Antibody Fv variants against Mycobacterium tuberculosis Rv3098A

A methionine in a short loop between two strands marked the binding site on the target, the putative toxin Rv3098A/RVBD_3098A of Mycobacterium tuberculosis. All structures and binding effects were computed rather than measured.

Target sequence: MVIRGAVYRVDFGDAKRGHEQRGRRYAVVISPGSMPWSVVTVVPTSTSAQPAVFRPELEVMGTKTRFLVDQIRTIGIVYVHGDPVDYLDRDQMAKVEHAVARYLGL

Starting Fv: VH: QVQLVQSGAEVKKPGASVKVSCKASGYTFTSYYIHWVRQAPGQGLEWMGYIDPDKGKAKYNEKFKGKATMTSDTSASTAYMELSSLRSDDTAVYYCARFDLDLFGFAYWGQGTTVTVSS VL: DIVMTQSPSTLSASVGDRVTITCKASQSINFELAWYQQKPGKAPKLLISDASKRQSGVPSRFSGSGSGTEFTLTISSLQPDDFATYFCQQFMFGVSTFGQGTKLEIK

Folding the sequences together gives this model.
């Protein structure tokens, strides 16, 4: 069971499917956490990725990182490793949510 | 390419203050926090806190609140840590370091600044 | 606060020996553990992150393992350059704590 707004270590697998993030990364869960689903939707992070208006820069684990909204992904819950390593507060989540809405044209 | 260069050694008397600098190069200064770590003679490493150079906000280990003040100067790409009301037990090497979430640790360290507090 | 406890505090060994250093966390830290090497008068050097991921340029004789609360650093065949002090470090929730260190000395 995962928590919406929590940051987890996530395994995006070994195979690269274009320019998206691969391997172990931190990501925030943005899908509902109370649903008994076998999949979750996450936004991965990167400190080295190029800046963009849809990549909010927020604090995670005592550092600044970019939330790659353009690489939003749904993955099997088995690829979410361990307990939460951090949490986004309400204001941080709002920035991620706004960026998702803007990126998707909502 | 990423480089953190600290100010030189300081010798101070009890009650004085000292300001250690950490000049960053090889990356966008405002994109990463600068952390400070101390090491007393013959002792281990102690995390002191960090500065967000973009917002000018610091977070302190509770042990160092009131002792340390962390600031930055974006135009000089430099972080600072000031120690006030120095005591002999503030004698230590003070490191700045950059935590990198993509590298999962402190991959970049300054060379250290020795602060000696003696009568 | 998460407390990191290293053992042993001091370890004497010879060139060619296999050594193991243990780090215990007071609560689960998943894989959020790093190992550092520090030589006298030098800044710490990141060796291993993510409990087991060697940093670029770190010799293959260094390996890390563990998860949750117990972690090990292993040096499979000691070289003269490996005599140093080793620290583990956790960084859950943006708060770093270091183990007290293990001094690896020549026999």
């Amino acid at each position: 069971m995962v928590i919406r707004g929590a940051v987890y270590r996530v395994d995006f697998g070994d195979a690269k499917r274009g320019h998206e993030q691969r391997g172990r990364r931190y990501a925030v869960v943005i899908s509902p956490g109370s649903m008994p689903w076998s999949v979750v939707t996450v936004v991965p992070t990167s400190t080295s990725a190029q800046p963009a208006v849809f990549r909010p820069e927020l604090e995670v684990m005592g550092t600044k990182t970019r939330f790659l909204v353009d690489q939003i992904r749904t993955i099997g819950i088995v690829y979410v490793h361990g307990d939460p390593v951090d949490y986004l507060d309400r204001d941080q989540m709002a920035k991620v949510e706004h960026a998702v809405a803007r990126y998707l044209g909502l | 390419q990423v480089q953190l260069v600290q100010s030189g050694a300081e010798v101070k008397k009890p009650g004085a203050s000292v300001k250690v600098s950490c000049k960053a190069s090889g990356y966008t200064f405002t994109s990463y926090y600068i952390h400070w770590v101390r090491q007393a003679p013959g002792q281990g490493l102690e995390w002191m806190g960090y500065i967000d150079p973009d917002k000018g906000k610091a977070k302190y280990n509770e042990k160092f609140k009131g002792k340390a003040t962390m600031t930055s100067d974006t135009s000089a790409s430099t972080a600072y840590m000031e120690l006030s009301s120095l005591r002999s037990d503030d004698t230590a090497v003070y490191y700045c370091a950059r935590f990198d979430l993509d590298l999962f640790g402190f991959a970049y360290w300054g060379q250290g600044t020795t602060v000696t507090v003696s009568s | 606060d998460i407390v990191m406890t290293q053992s042993p505090s001091t370890l004497s060994a010879s060139v060619g020996d296999r050594v193991t250093i243990t780090c215990k966390a007071s609560q689960s830290i998943n894989f959020e553990l790093a190992w550092y090497q520090q030589k006298p008068g030098k800044a710490p050097k990141l060796l291993i992150s993510d409990a087991s991921k060697r940093q670029s340029g770190v010799p293959s004789r260094f390996s890390g393992s563990g998860s949750g609360t117990e972690f090990t650093l292993t040096i499979s065949s000691l070289q003269p350059d490996d005599f140093a002090t080793y620290f583990c470090q956790q960084f859950m929730f943006g708060v770093s704590t270091f183990g007290q260190g293990t001094k690896l000395e020549i026999k």

Fv residues are labelled heavy or light and numbered sequentially along each chain, not by an antibody scheme. In the starting model, the heavy chain covered target Glu59 to Thr65, including the loop methionine, Met61, and reached target Ser46 to Ser48. The light chain met target Arg9, Tyr26, Met61 and the stretch from Gly82 to Tyr87. Each trial added one mutation to the parent, the best design up to that point.

Trial 1. Relative to the parent, heavy Tyr32His made the Fv a slightly better predicted binder. The CDR-H1 tyrosine had rested against target Thr47, whereas histidine formed no stable contact. A close approach between heavy Lys55 and target Lys95 also disappeared, which may have eased repulsion. The mutation was carried forward.

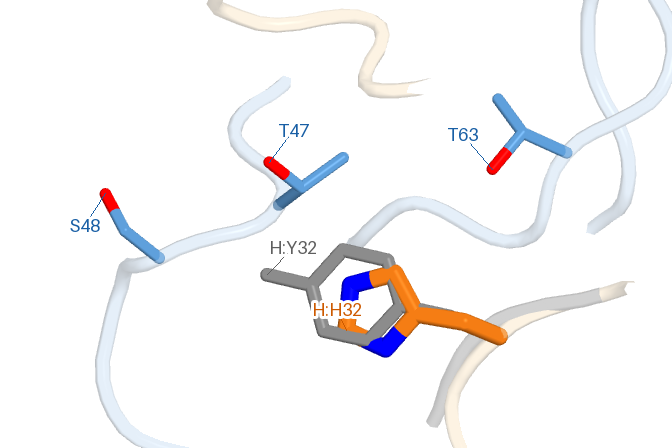
Heavy Tyr32His near target Thr47, Ser48 and Thr63, with the old side chain in gray, the new one in orange and target residues in blue. These views use one predicted model apiece and draw its polar contacts as dashes; some don't hold up in repeat predictions, and the text doesn't count them.

Trial 2. When light Phe31Ser was applied, binding was predicted to strengthen. The CDR-L1 phenylalanine had only grazed target Arg9 and His81, and serine had no lasting partner. Elsewhere, heavy Tyr50 regained packing against target Glu59. Removing a bulky, poorly engaged ring may have let the Fv seat better. This variant became the parent.

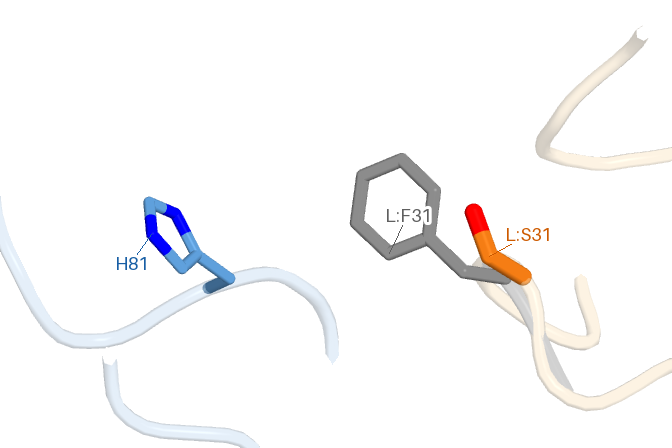
Light Phe31Ser beside target His81.

Trial 3. In the heavy Tyr33Trp variant, predicted recognition was about equal to the parent's. Tryptophan in CDR-H1 kept the hydrogen bond to target Glu59 and the packing against Glu59 and Gly62, but exchanged target Thr63 and Lys64 for Met61. Nearby hydrogen bonds were both gained and lost, suggesting an even trade. Tyrosine was retained.

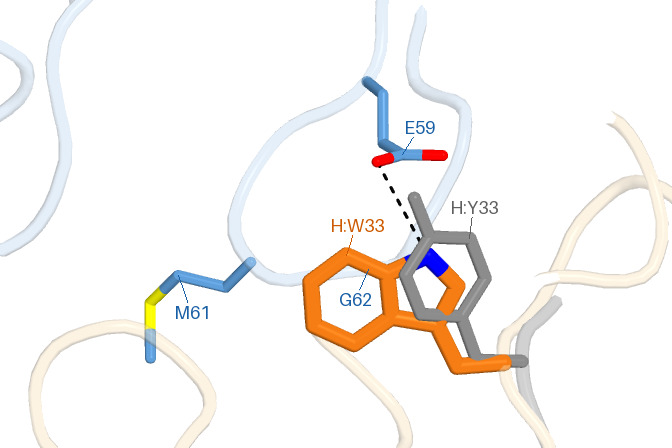
Heavy Tyr33Trp with target Glu59, Met61 and Gly62, the old binder superimposed on the new pose.

Trial 4. For light Phe91Met, computed affinity was higher than the parent's. Both CDR-L3 side chains lay against target Met61, but heavy Phe104 now joined them, leaving target Arg9. The flexible methionine may have allowed a closer hydrophobic cluster, outweighing hydrogen bonds lost by heavy Tyr33 and heavy Asp102. The mutation was kept.

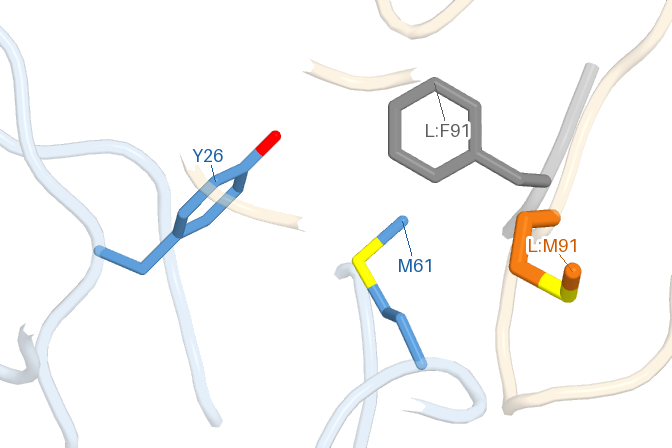
Light Phe91Met with target Tyr26 and Met61.

Trial 5. The Fv with light Asn30Gly was expected to bind about as avidly as the parent. Glycine gave up the CDR-L1 asparagine's contact with target Gly82 and its hydrogen bond to the Asp83 backbone. Those interactions were perhaps minor, or offset by new packing of light Glu32 against target Met61. The parent was unchanged.

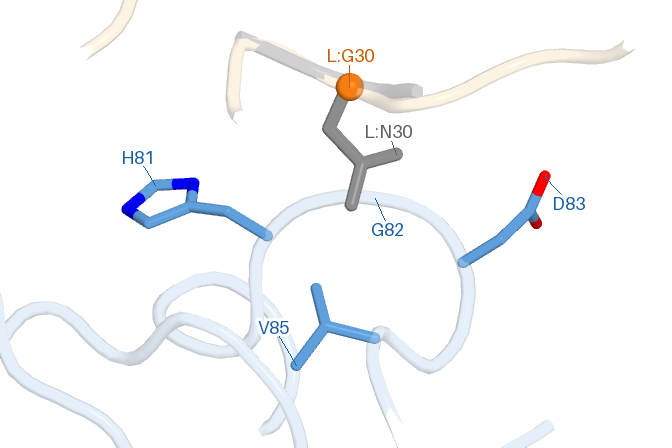
Light Asn30Gly near target His81, Gly82, Asp83 and Val85.

Trial 6. Light Glu32Gln left modelled target engagement comparable to the parent's. Neutralizing this CDR-L1 residue removed its salt bridge to target Arg9, while the hydrogen bond to Tyr26 and contact with Val85 survived. The charge therefore appeared dispensable. The mutation was not adopted.

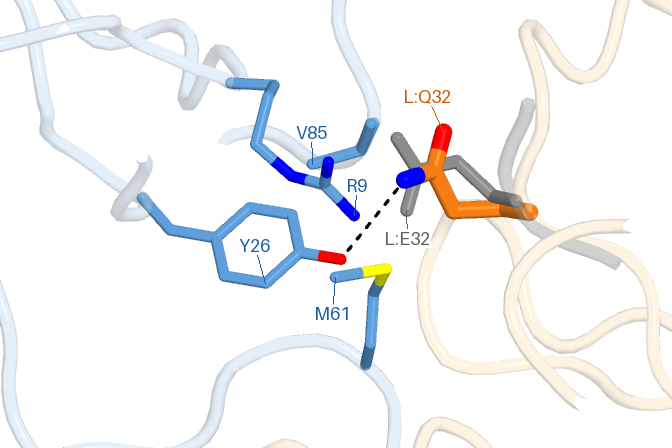
Light Glu32Gln with target Arg9, Tyr26, Met61 and Val85.

Trial 7. Light Ser28Tyr gave a predicted binder roughly equivalent to the parent. Serine in CDR-L1 had scarcely reached target Asp83, whereas tyrosine lay against it. A ring laid on a charged loop residue probably buried little hydrophobic surface. Serine stayed.

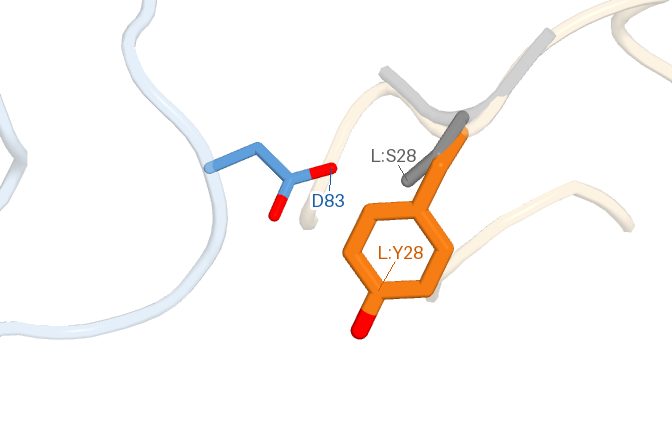
Light Ser28Tyr beside target Asp83.

Trial 8. With heavy His35Tyr, binding was predicted to weaken. Tyrosine preserved the CDR-H1 histidine's hydrogen bond to the target Gly62 backbone but not its packing there. The larger ring may have fitted this loop poorly, since heavy Thr30, Leu101 and Asp102 also lost contacts, despite new bonds to target Glu59 and Lys64. Histidine was retained.

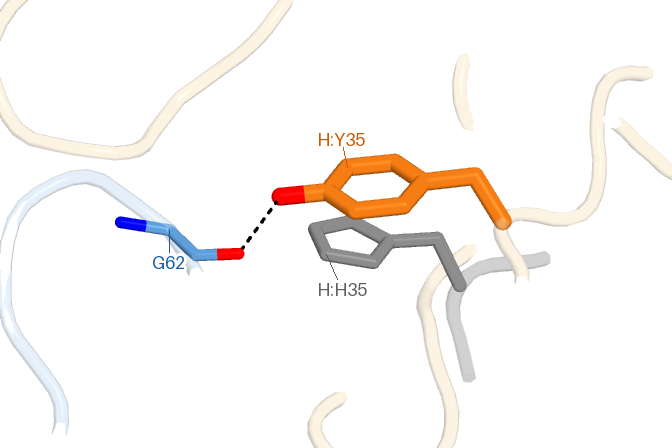
Heavy His35Tyr beside target Gly62.

Trial 9. In the light Met92Tyr variant, predicted recognition was probably poorer than in the parent. The CDR-L3 tyrosine kept contact with target Val85 and added Met61. However, light Asn30 let go of target Gly82 and Asp83, and light Glu32 of target Val85, so the ring may have crowded CDR-L1. The mutation was set aside.

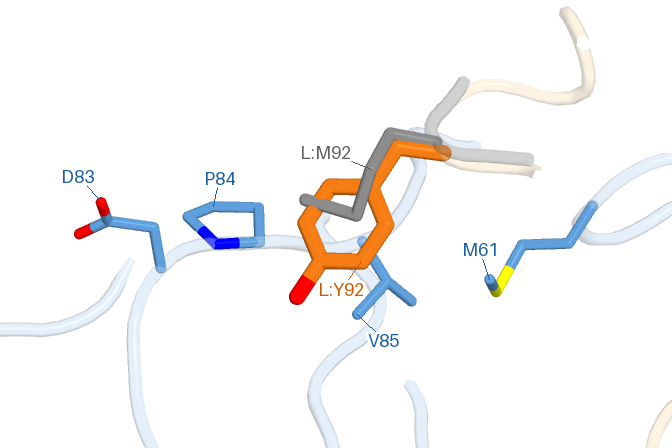
Light Met92Tyr with target Met61, Asp83, Pro84 and Val85.

Trial 10. For light Met92Val, computed affinity was similar to the parent's. Valine touched target Val85 as methionine had, suggesting that a small aliphatic group sufficed for this hydrophobic partner. Methionine remained in place.

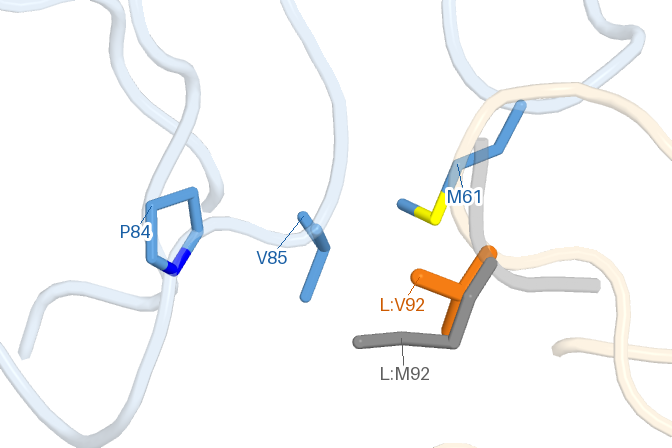
Light Met92Val with target Met61, Pro84 and Val85.

Trial 11. The Fv with light Asn30Tyr was expected to bind far less avidly than the parent. Tyrosine preserved the asparagine's contacts and added packing and another hydrogen bond with target Asp83. Packing was lost between heavy Tyr50 and target Glu59 and between light Glu32 and target Val85, but the contacts did not explain so large a decline. Asparagine was kept.

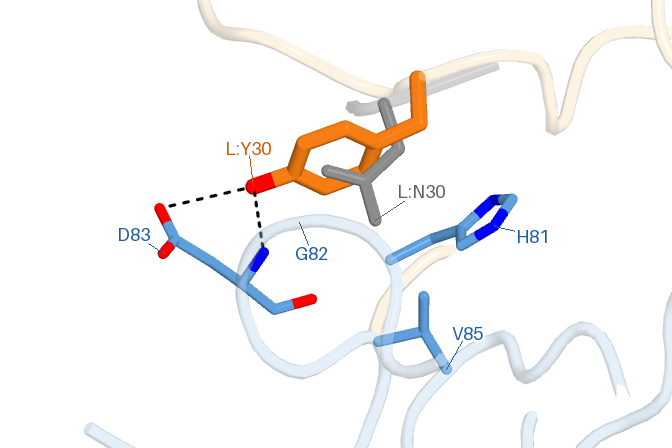
Light Asn30Tyr near target His81, Gly82, Asp83 and Val85.

Trial 12. After light Phe93Gly, modelled engagement was comparable to the parent's. The CDR-L3 ring had covered target Val85, Asp86 and Tyr87, and glycine kept only the main-chain hydrogen bond to Val85. That bond, which needs no side chain, may have been the position's main contribution. The parent stood.

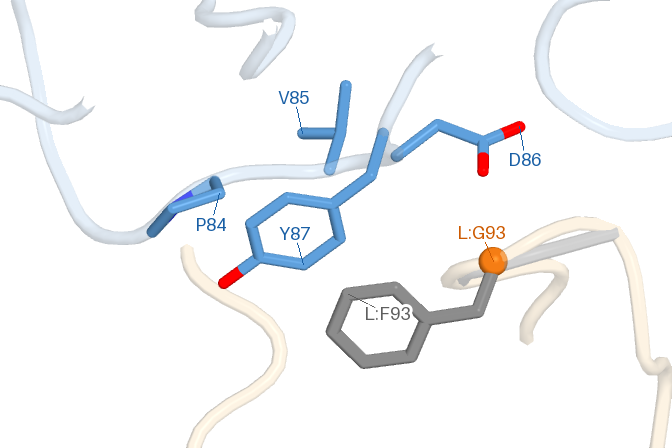
Light Phe93Gly alongside target Pro84 to Tyr87.

Trial 13. Relative to the parent, heavy Tyr33Asp made the Fv a poorer predicted binder. Aspartate lost the ring's packing across target Glu59, Gly62, Thr63 and Lys64 and placed a negative charge near Glu59. Lost surface contact was a likely cause, possibly compounded by repulsion. The mutation was dropped.

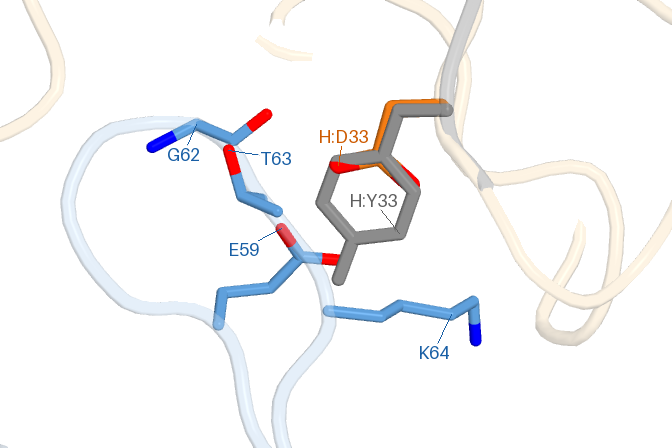
Heavy Tyr33Asp with target Glu59, Gly62, Thr63 and Lys64.

Trial 14. When heavy Tyr33Ser was applied, binding was predicted to weaken greatly. Serine formed hydrogen bonds to target Glu59 and the Gly62 backbone but supplied none of the ring's packing. Because this neutral residue was costly and tryptophan was tolerated, aromatic bulk seemed to matter more than charge. Tyrosine stayed.

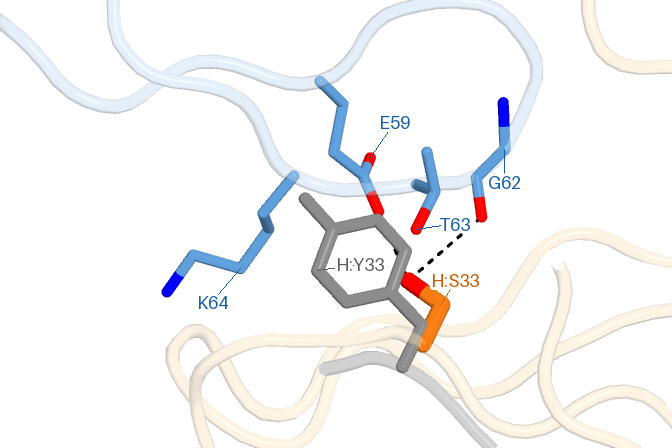
Heavy Tyr33Ser with target Glu59, Gly62, Thr63 and Lys64.

Trial 15. In the heavy His35Gln variant, predicted recognition was probably poorer than in the parent. Like tyrosine, glutamine kept the hydrogen bond to the target Gly62 backbone without packing against it. Heavy Phe104 and light Met91 also withdrew from target Met61, although heavy Phe99 moved in. The compact histidine ring apparently fitted better and was retained.

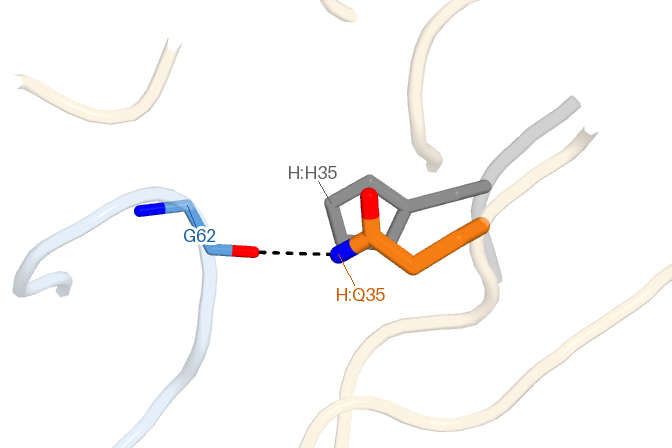
Heavy His35Gln beside target Gly62.

Trial 16. For light Asn30Arg, computed affinity was far lower than the parent's. Arginine bonded to the backbone of target His81 instead of Asp83 and brought a positive charge close to target Arg24. Repulsion may have contributed, but the results with tyrosine and glycine pointed to bulk as the shared problem. The parent was unchanged.

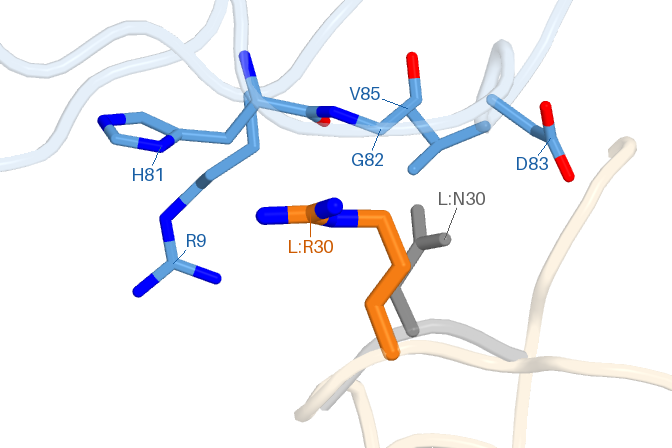
Light Asn30Arg near target Arg9, His81, Gly82 and Asp83.

Trial 17. The Fv with light Met91Val was expected to bind far less avidly than the parent. No reliable model of the complex emerged, so its contacts could not be assessed. The short, branched valine may have failed to reach target Met61, which both methionine and phenylalanine had touched. Methionine was kept.

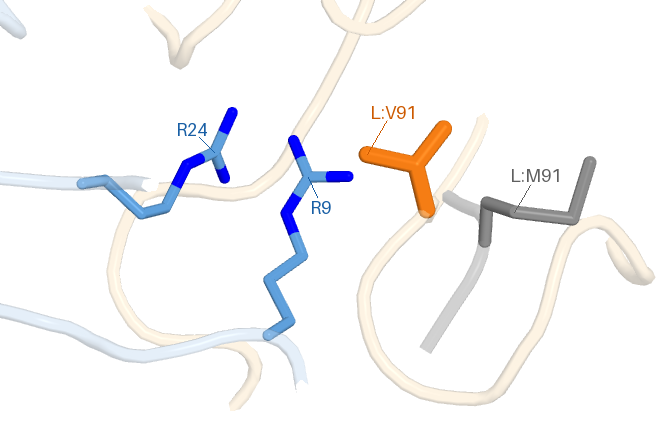
Light Met91Val with target Arg9 and Arg24, the old binder superimposed on the new pose.

Trial 18. Heavy Phe99Val left modelled engagement comparable to the parent's. The CDR-H3 phenylalanine had only brushed target Met61 and Thr63. Valine settled against Thr63, while heavy Leu101 lost contact with target Tyr26 and Val60, so gains and losses may have cancelled. The mutation was not carried forward.

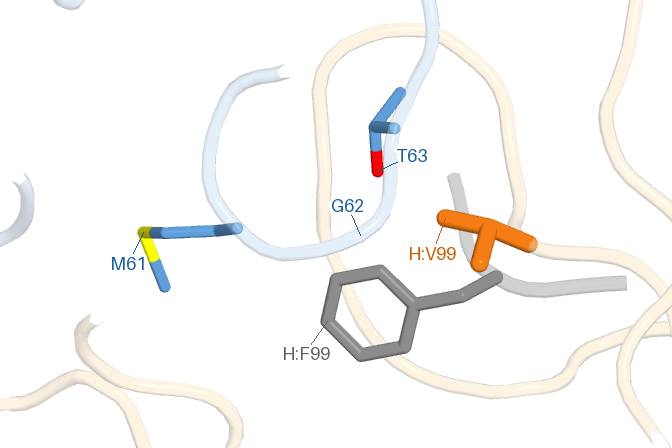
Heavy Phe99Val with target Met61, Gly62 and Thr63.

The best design overall was the trial 4 variant, which combined heavy Tyr32His, light Phe31Ser and light Phe91Met. It was predicted to bind far better than the starting Fv, and its interface was modelled with moderate confidence.

Final Fv: VH: QVQLVQSGAEVKKPGASVKVSCKASGYTFTSHYIHWVRQAPGQGLEWMGYIDPDKGKAKYNEKFKGKATMTSDTSASTAYMELSSLRSDDTAVYYCARFDLDLFGFAYWGQGTTVTVSS VL: DIVMTQSPSTLSASVGDRVTITCKASQSINSELAWYQQKPGKAPKLLISDASKRQSGVPSRFSGSGSGTEFTLTISSLQPDDFATYFCQQMMFGVSTFGQGTKLEIK

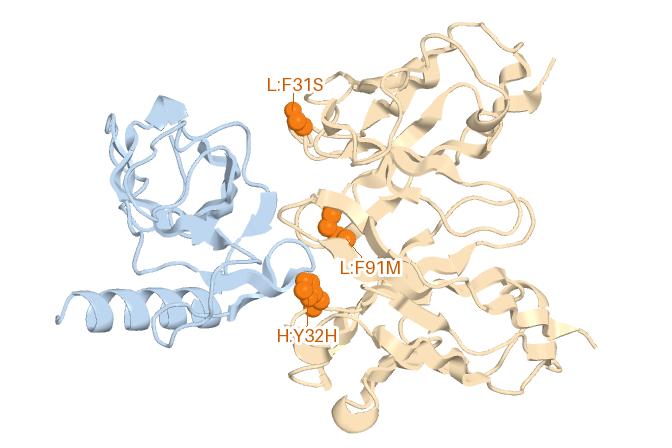
The final complex, with the target in pale blue, the Fv in pale orange and side chains that differ from the start as orange spheres.

The predictions favored a binder that enclosed the target's Met61 and Gly62 loop. Target Met61 was best served by a flexible methionine at light 91, alongside heavy Leu101 and heavy Phe104. The surface from target Glu59 to Lys64 called for tyrosine or tryptophan at heavy 33, with histidine at heavy 35 against Gly62. Around this core, heavy Asp54, heavy Asp102 and light Asp50 paired with basic target residues, and heavy Tyr50 bonded to target Glu59, although none of these four was varied.

Smaller residues were preferred over the original rings at light 31 and, slightly, at heavy 32. Either methionine or valine served at light 92, while the charge at light 32 and the rings at light 93 and heavy 99 were individually dispensable. The predictions argued against small polar residues at heavy 33, valine at light 91, bulky side chains at light 30 and tyrosine at heavy 35, and probably also against glutamine at heavy 35 and tyrosine at light 92.